# Designing a minibinder for ribonuclease P protein subunit p14

The target is ribonuclease P protein subunit p14 from *Syngnathus*.

Target sequence: MNPESTDEPIVYRSVVLKDVAPYQYMKVCLVLEDKSTKVSEVDLKYFIISGLKSLHGEVGAALHFDVFKYDEDTLTAFLRVSKSGLVKLWSSLTLLGFYNNQCCAFRVLQVSPFLLSLTGNSRELELD

Starting binder: GEEEKRRRVAMILLRLRDVAEAAEFNARALERGEEDPELIFSIFRKFAKLYPSLSEELEEVLQ

All structures and binding changes described here were predicted by computer, and none was measured in the laboratory.

## Candidate 1

The binder mutations Asp18→Glu, Ile40→Ser, Phe47→Trp and Leu50→Pro were expected to reduce affinity greatly relative to the starting design, which remained the reference (the best design so far). No reliable bound structure emerged. The original residues had contacted target Arg107, Val87, Ser91, Thr94 and Leu95. Proline may have disrupted the second helix, but no single mutation could be blamed.

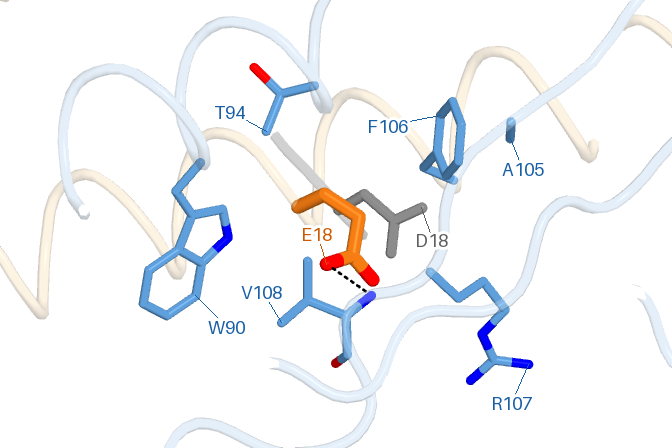
Asp18→Glu near target Trp90 and Arg107, with the old side chain gray, the new one orange and target residues blue. Throughout, dashed lines are the polar contacts of just the one model drawn; a bond that most other predictions lack is treated as absent in the text.

## Candidate 2

Ala20→Val with Glu35→Tyr was computed to be neutral. Position 20 had no consistent target contact either way. In the binder's loop, Tyr35 gave up a salt bridge to target Lys88 but packed against Lys83, Ser84 and Val87 and hydrogen-bonded to the Lys83 backbone. Gains and losses may have balanced, and neither mutation was kept.

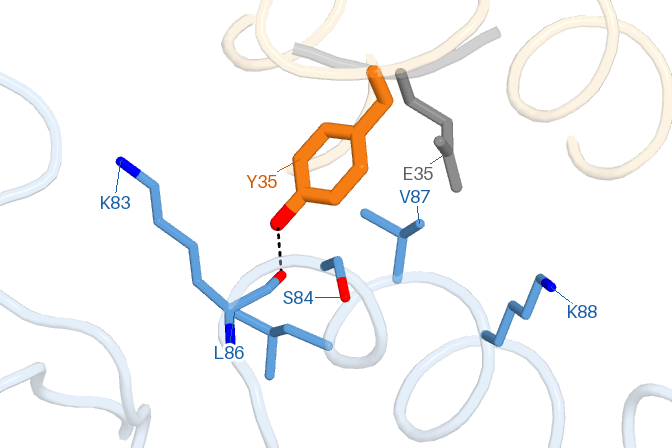
Glu35→Tyr beside target Lys83, Ser84, Val87 and Lys88.

## Candidate 3

The predicted effect of Arg7→Ala, Ala22→Val, Phe25→Leu and Ile43→Tyr was strongly negative. Leu25 kept target Trp90 but no longer reached Leu86 or Val87. Val22 and Tyr43 added contacts, yet binder Phe47 lost its hold on target Ser91, Thr94 and Leu95, perhaps through crowding.

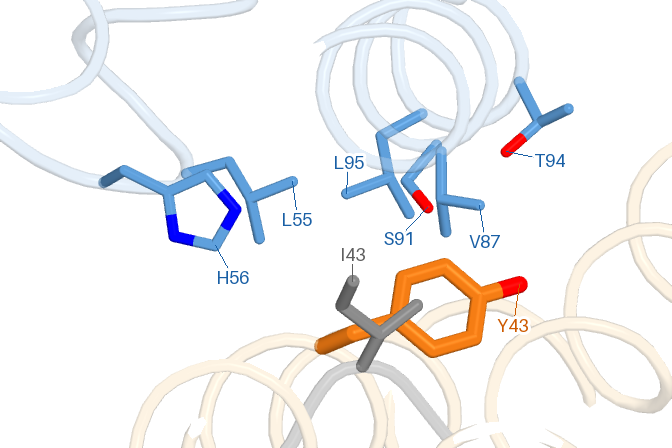
Ile43→Tyr near target Ser91 and Leu95.

## Candidate 4

Arg15→Thr left predicted affinity essentially unchanged and was not kept. In the first helix, arginine had hydrogen-bonded to the backbone of target Thr94 and Leu95 and rested against Ala105. Threonine made no lasting contact, suggesting that these interactions contributed little here.

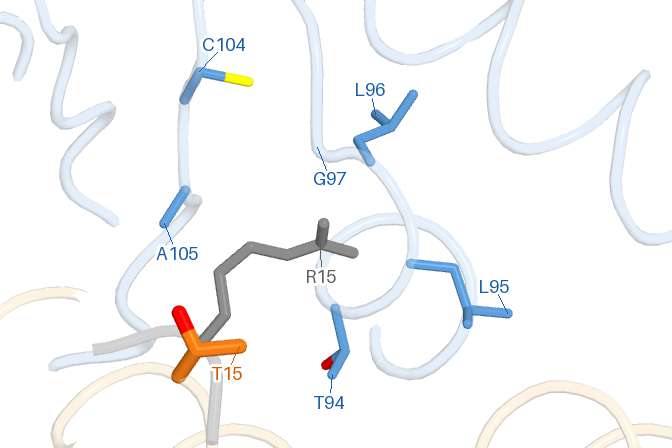
Arg15→Thr near target Thr94, Leu95 and Ala105.

## Candidate 5

Leu50→Asn was computed to be highly unfavorable. Both side chains touched target Leu95 from the second helix, although binder Lys46 lost its own contact with that residue. A polar amide probably made a poor partner for leucine: touching a hydrophobic surface is not the same as complementing it.

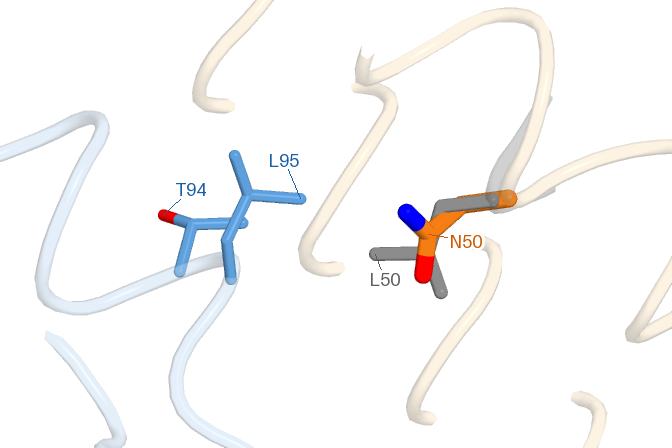
Leu50→Asn beside target Thr94 and Leu95.

## Candidate 6

Leu39→Glu had a negligible predicted effect and was set aside. Glutamate retained the packing against target Lys88, formed a salt bridge with it and reached His56. The cost of taking a charge partly out of water may have offset the attraction.

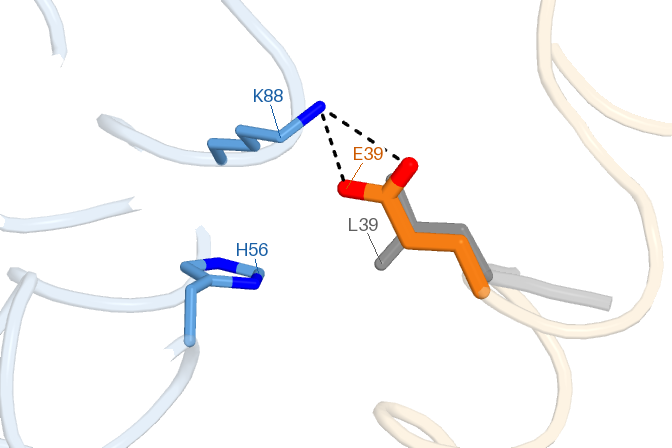
Leu39→Glu with target His56 and Lys88.

## Candidate 7

Together, Glu35→Arg and Leu39→Tyr were expected to reduce affinity sharply. The binder could not be placed with confidence. Both original residues had contacted target Lys88, so charge repulsion from Arg35 or the bulk of Tyr39 could have been responsible.

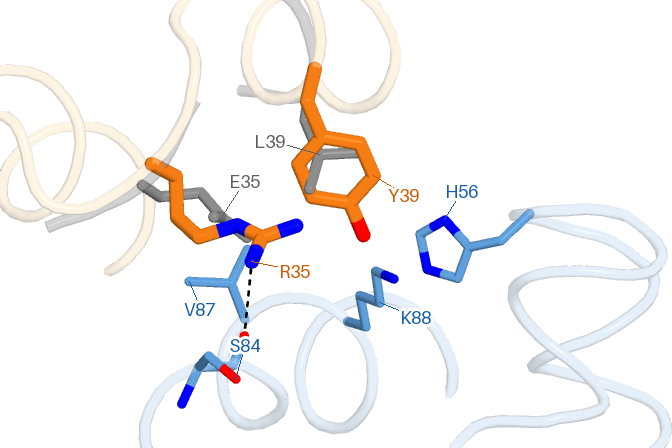
Glu35→Arg and Leu39→Tyr near target Val87 and Lys88.

## Candidate 8

Arg17→Glu with Glu35→Tyr was expected to enhance affinity, and this candidate became the reference. Arg17, in the first helix, had placed a positive charge near target Arg107, whereas Glu17 formed a salt bridge with it. Tyr35 repeated its contacts from candidate 2. That earlier neutral result hinted that the charge reversal mattered, but Arg17→Glu was never tested alone.

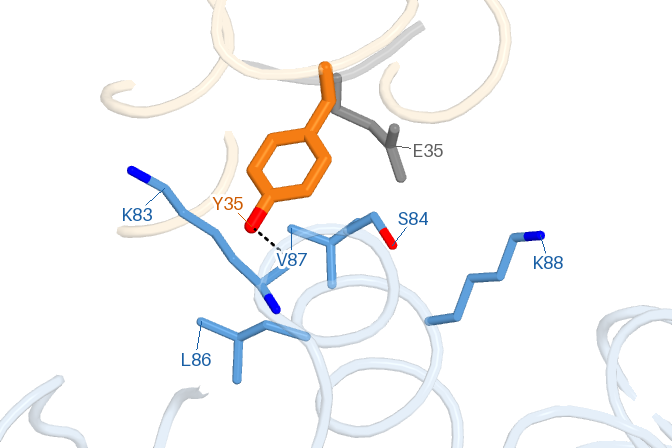
Glu35→Tyr next to target Lys83, Ser84 and Val87.

## Candidate 9

For Ile43→Trp, the predicted effect was large and negative. Tryptophan kept target Val87 and Ser91 but lost His56, and farther away, binder Glu17 and Asp18 both lost their salt bridges to target Arg107. The large ring may have shifted the binder across the surface.

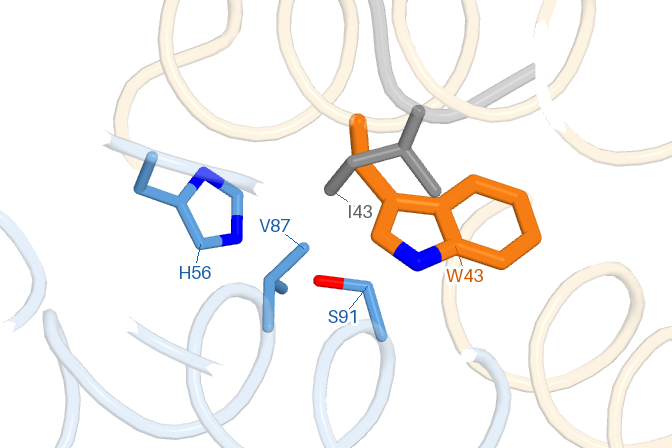
Ile43→Trp among target His56, Val87 and Ser91.

## Candidate 10

Asn26→Gly with Glu57→Gln was computed to make little difference, so the reference stood. The original side chains had only grazed target Val87 and Cys103, respectively, and their replacements made no persistent contact. There was apparently little to lose.

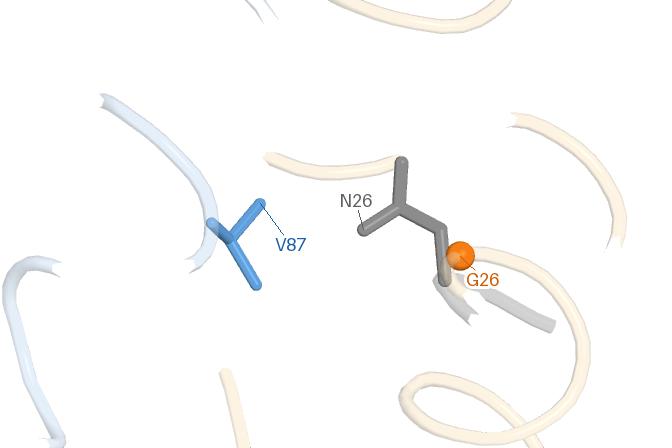
Asn26→Gly near target Val87.

## Candidate 11

Lys46→Glu was predicted to be neutral and was not adopted. Both residues lay against target Leu55 and Leu95. Since reversing the charge barely mattered, this second-helix position probably contributed through the hydrocarbon part of its side chain.

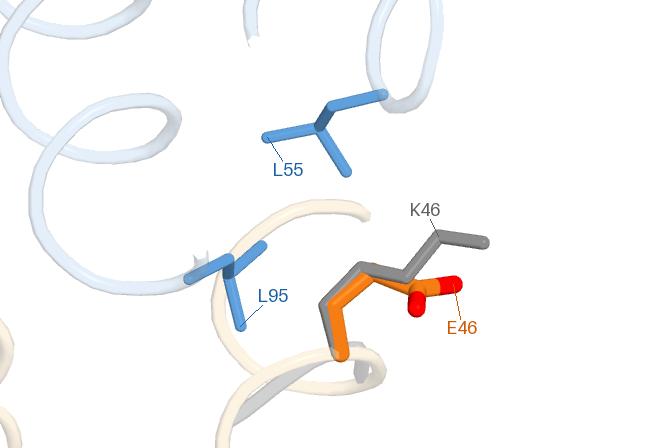
Lys46→Glu against target Leu55 and Leu95.

## Candidate 12

The combination of Glu21→Asn, Ala22→Met, Phe25→Leu and Phe47→His was computed to be very unfavorable. Leu25 again reached only target Trp90, Met22 traded Thr94 for Ser91, and His47 hydrogen-bonded to the Ser91 backbone but lost Leu95. Both salt bridges to target Arg107 also disappeared. The individual costs could not be separated.

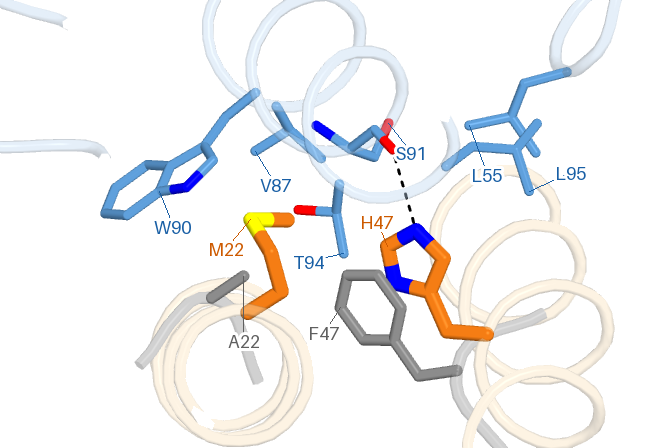
Phe47→His and Ala22→Met near target Trp90, Ser91, Thr94 and Leu95.

## Candidate 13

Phe47→Thr was expected to reduce affinity substantially. The phenyl ring had covered target Ser91, Thr94 and Leu95, while threonine touched only Leu55. Binder Ala22 and Lys46 also lost contact with that patch. This single mutation suggested that a large hydrophobic side chain here anchored the interface.

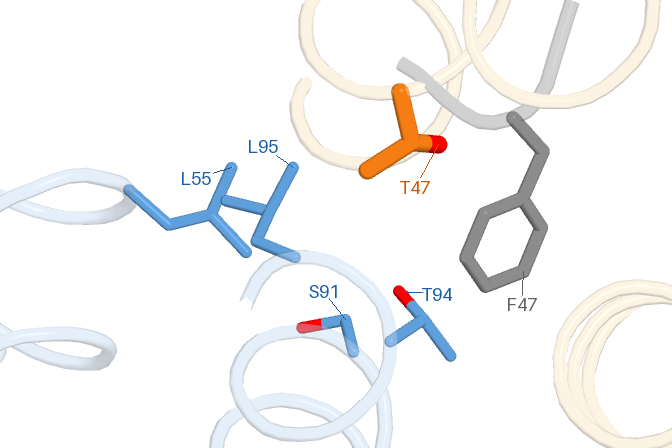
Phe47→Thr near target Leu55, Ser91, Thr94 and Leu95.

## Candidate 14

The predicted effect of Asp18→Met was positive, and the mutation joined the reference. Methionine gave up the salt bridge to target Arg107 but packed against Arg107 and Val108, while binder Leu14 gained contacts with target Val31 and Ala105. With Glu17 already available to pair with the arginine, a flexible nonpolar side chain seemed to suit this strand better than a second acid.

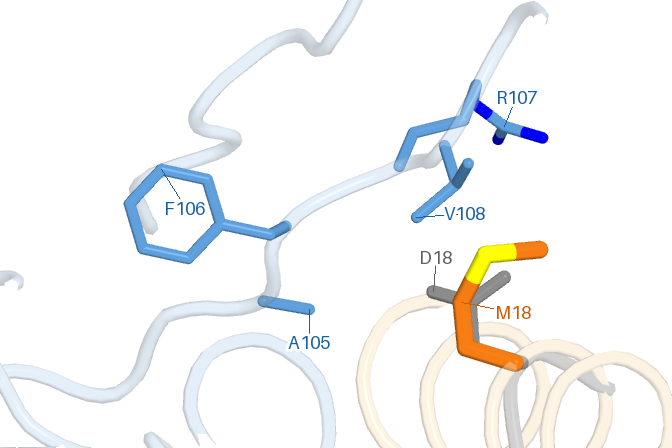
Asp18→Met beside target Arg107 and Val108.

## Candidate 15

Arg32→Ser, Pro37→Ser, Phe41→Ile and Pro52→Gly were together computed to be favorable, and all four were carried into the new reference. None of these positions touched the target consistently, before or after. Binder Met18 gained target Phe106, while some packing elsewhere was lost. The contacts did not explain the gain, which may have reflected an adjustment of the binder's own fold.

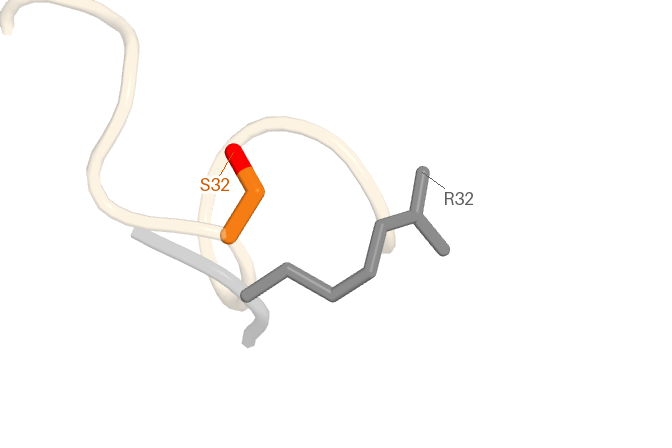
Arg32→Ser, with no target residue close enough to draw.

## Candidate 16

Met11→Arg, Leu14→Met, Phe25→Leu and Phe47→Leu were expected to reduce affinity. Each covered less of the target: Arg11 lost Val31, Leu32 and Glu33, Met14 lost Ala105, Leu25 lost Leu86 and Val87, and Leu47 only brushed Thr94 and Leu95. Thinner packing was a plausible cause, though no one mutation could be singled out.

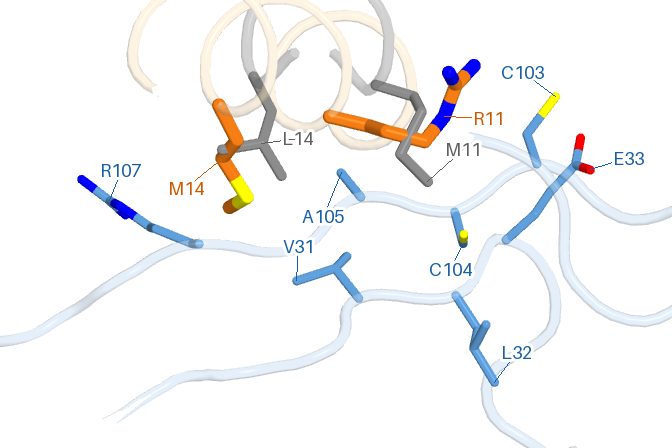
Met11→Arg and Leu14→Met near target Val31, Leu32, Cys103 and Cys104.

## Candidate 17

Arg15→His was computed to be unfavorable. Histidine still touched target Ala105, and its backbone hydrogen bond went to Thr94 instead of Leu95. Because threonine had been tolerated here in an earlier reference, losing arginine was an insufficient explanation, and the contacts offered no clear alternative.

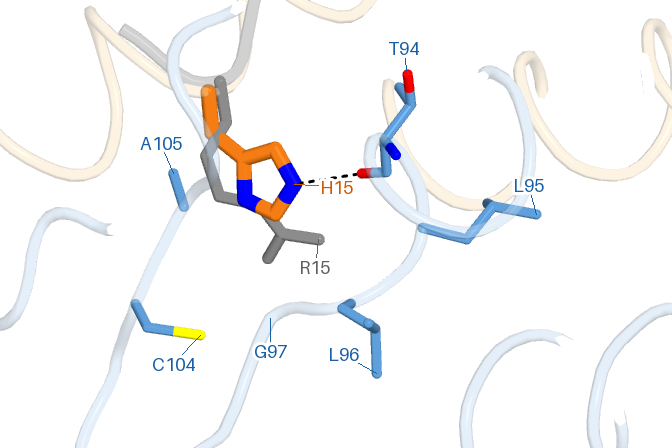
Arg15→His near target Thr94, Leu95 and Ala105.

## Candidate 18

Arg7→Lys had no appreciable predicted effect and was not kept. The exchange preserved the positive charge at a first-helix position where neither side chain engaged the target consistently.

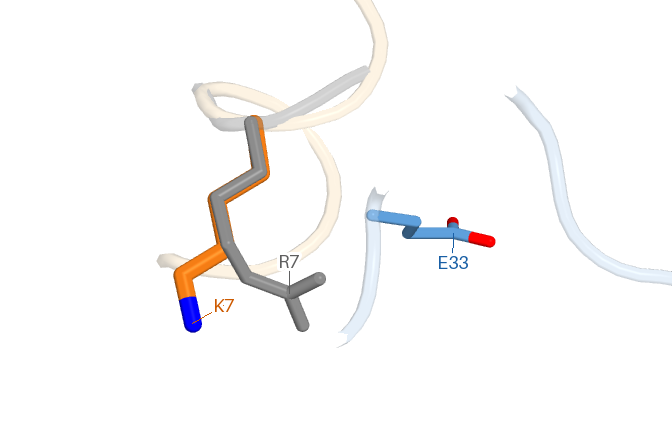
Arg7→Lys near target Glu33.

## The final design

Candidate 15 was the best overall, with a confidently modelled interface and predicted binding far better than that of the starting design. It carried Arg17→Glu, Asp18→Met, Arg32→Ser, Glu35→Tyr, Pro37→Ser, Phe41→Ile and Pro52→Gly.

Final binder: GEEEKRRRVAMILLRLEMVAEAAEFNARALESGEYDSELIISIFRKFAKLYGSLSEELEEVLQ

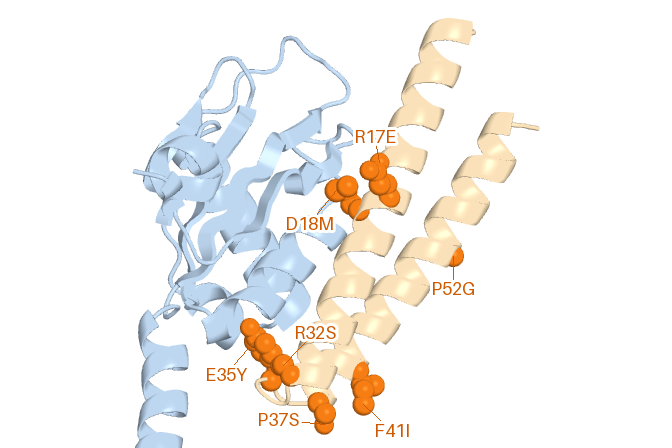
The final complex, with the target pale blue, the binder pale orange and side chains that differ from the start as orange spheres.

## What the target wants from a binder

The predictions favored hydrophobic cover of the target's helical patch around Ser91, Thr94 and Leu95. Single mutations supported keeping the binder's large aromatic Phe47, nonpolar Leu50 and moderately sized Ile43. Binder Phe25 spanned target Leu86, Val87 and Trp90, and every candidate with leucine there fared worse, though always alongside other mutations.

On the target's strands, the predictions favored methionine at binder position 18 against Phe106 and Arg107, and the best designs paired Arg107 with an acid at position 17. Binder Met11 and Leu14 supplied nonpolar packing around target Val31. In the loop, binder Glu34 and Tyr35 engaged target Lys83, without a demonstrated benefit of their own.

The predictions argued against a small polar residue at binder position 47, asparagine at 50, tryptophan at 43 and histidine at 15. A positive charge facing target Arg107 or Lys88 also looked unwise, on less direct evidence. Binder positions 7, 39 and 46 tolerated the single mutations tried, and an added salt bridge did not by itself ensure better predicted binding.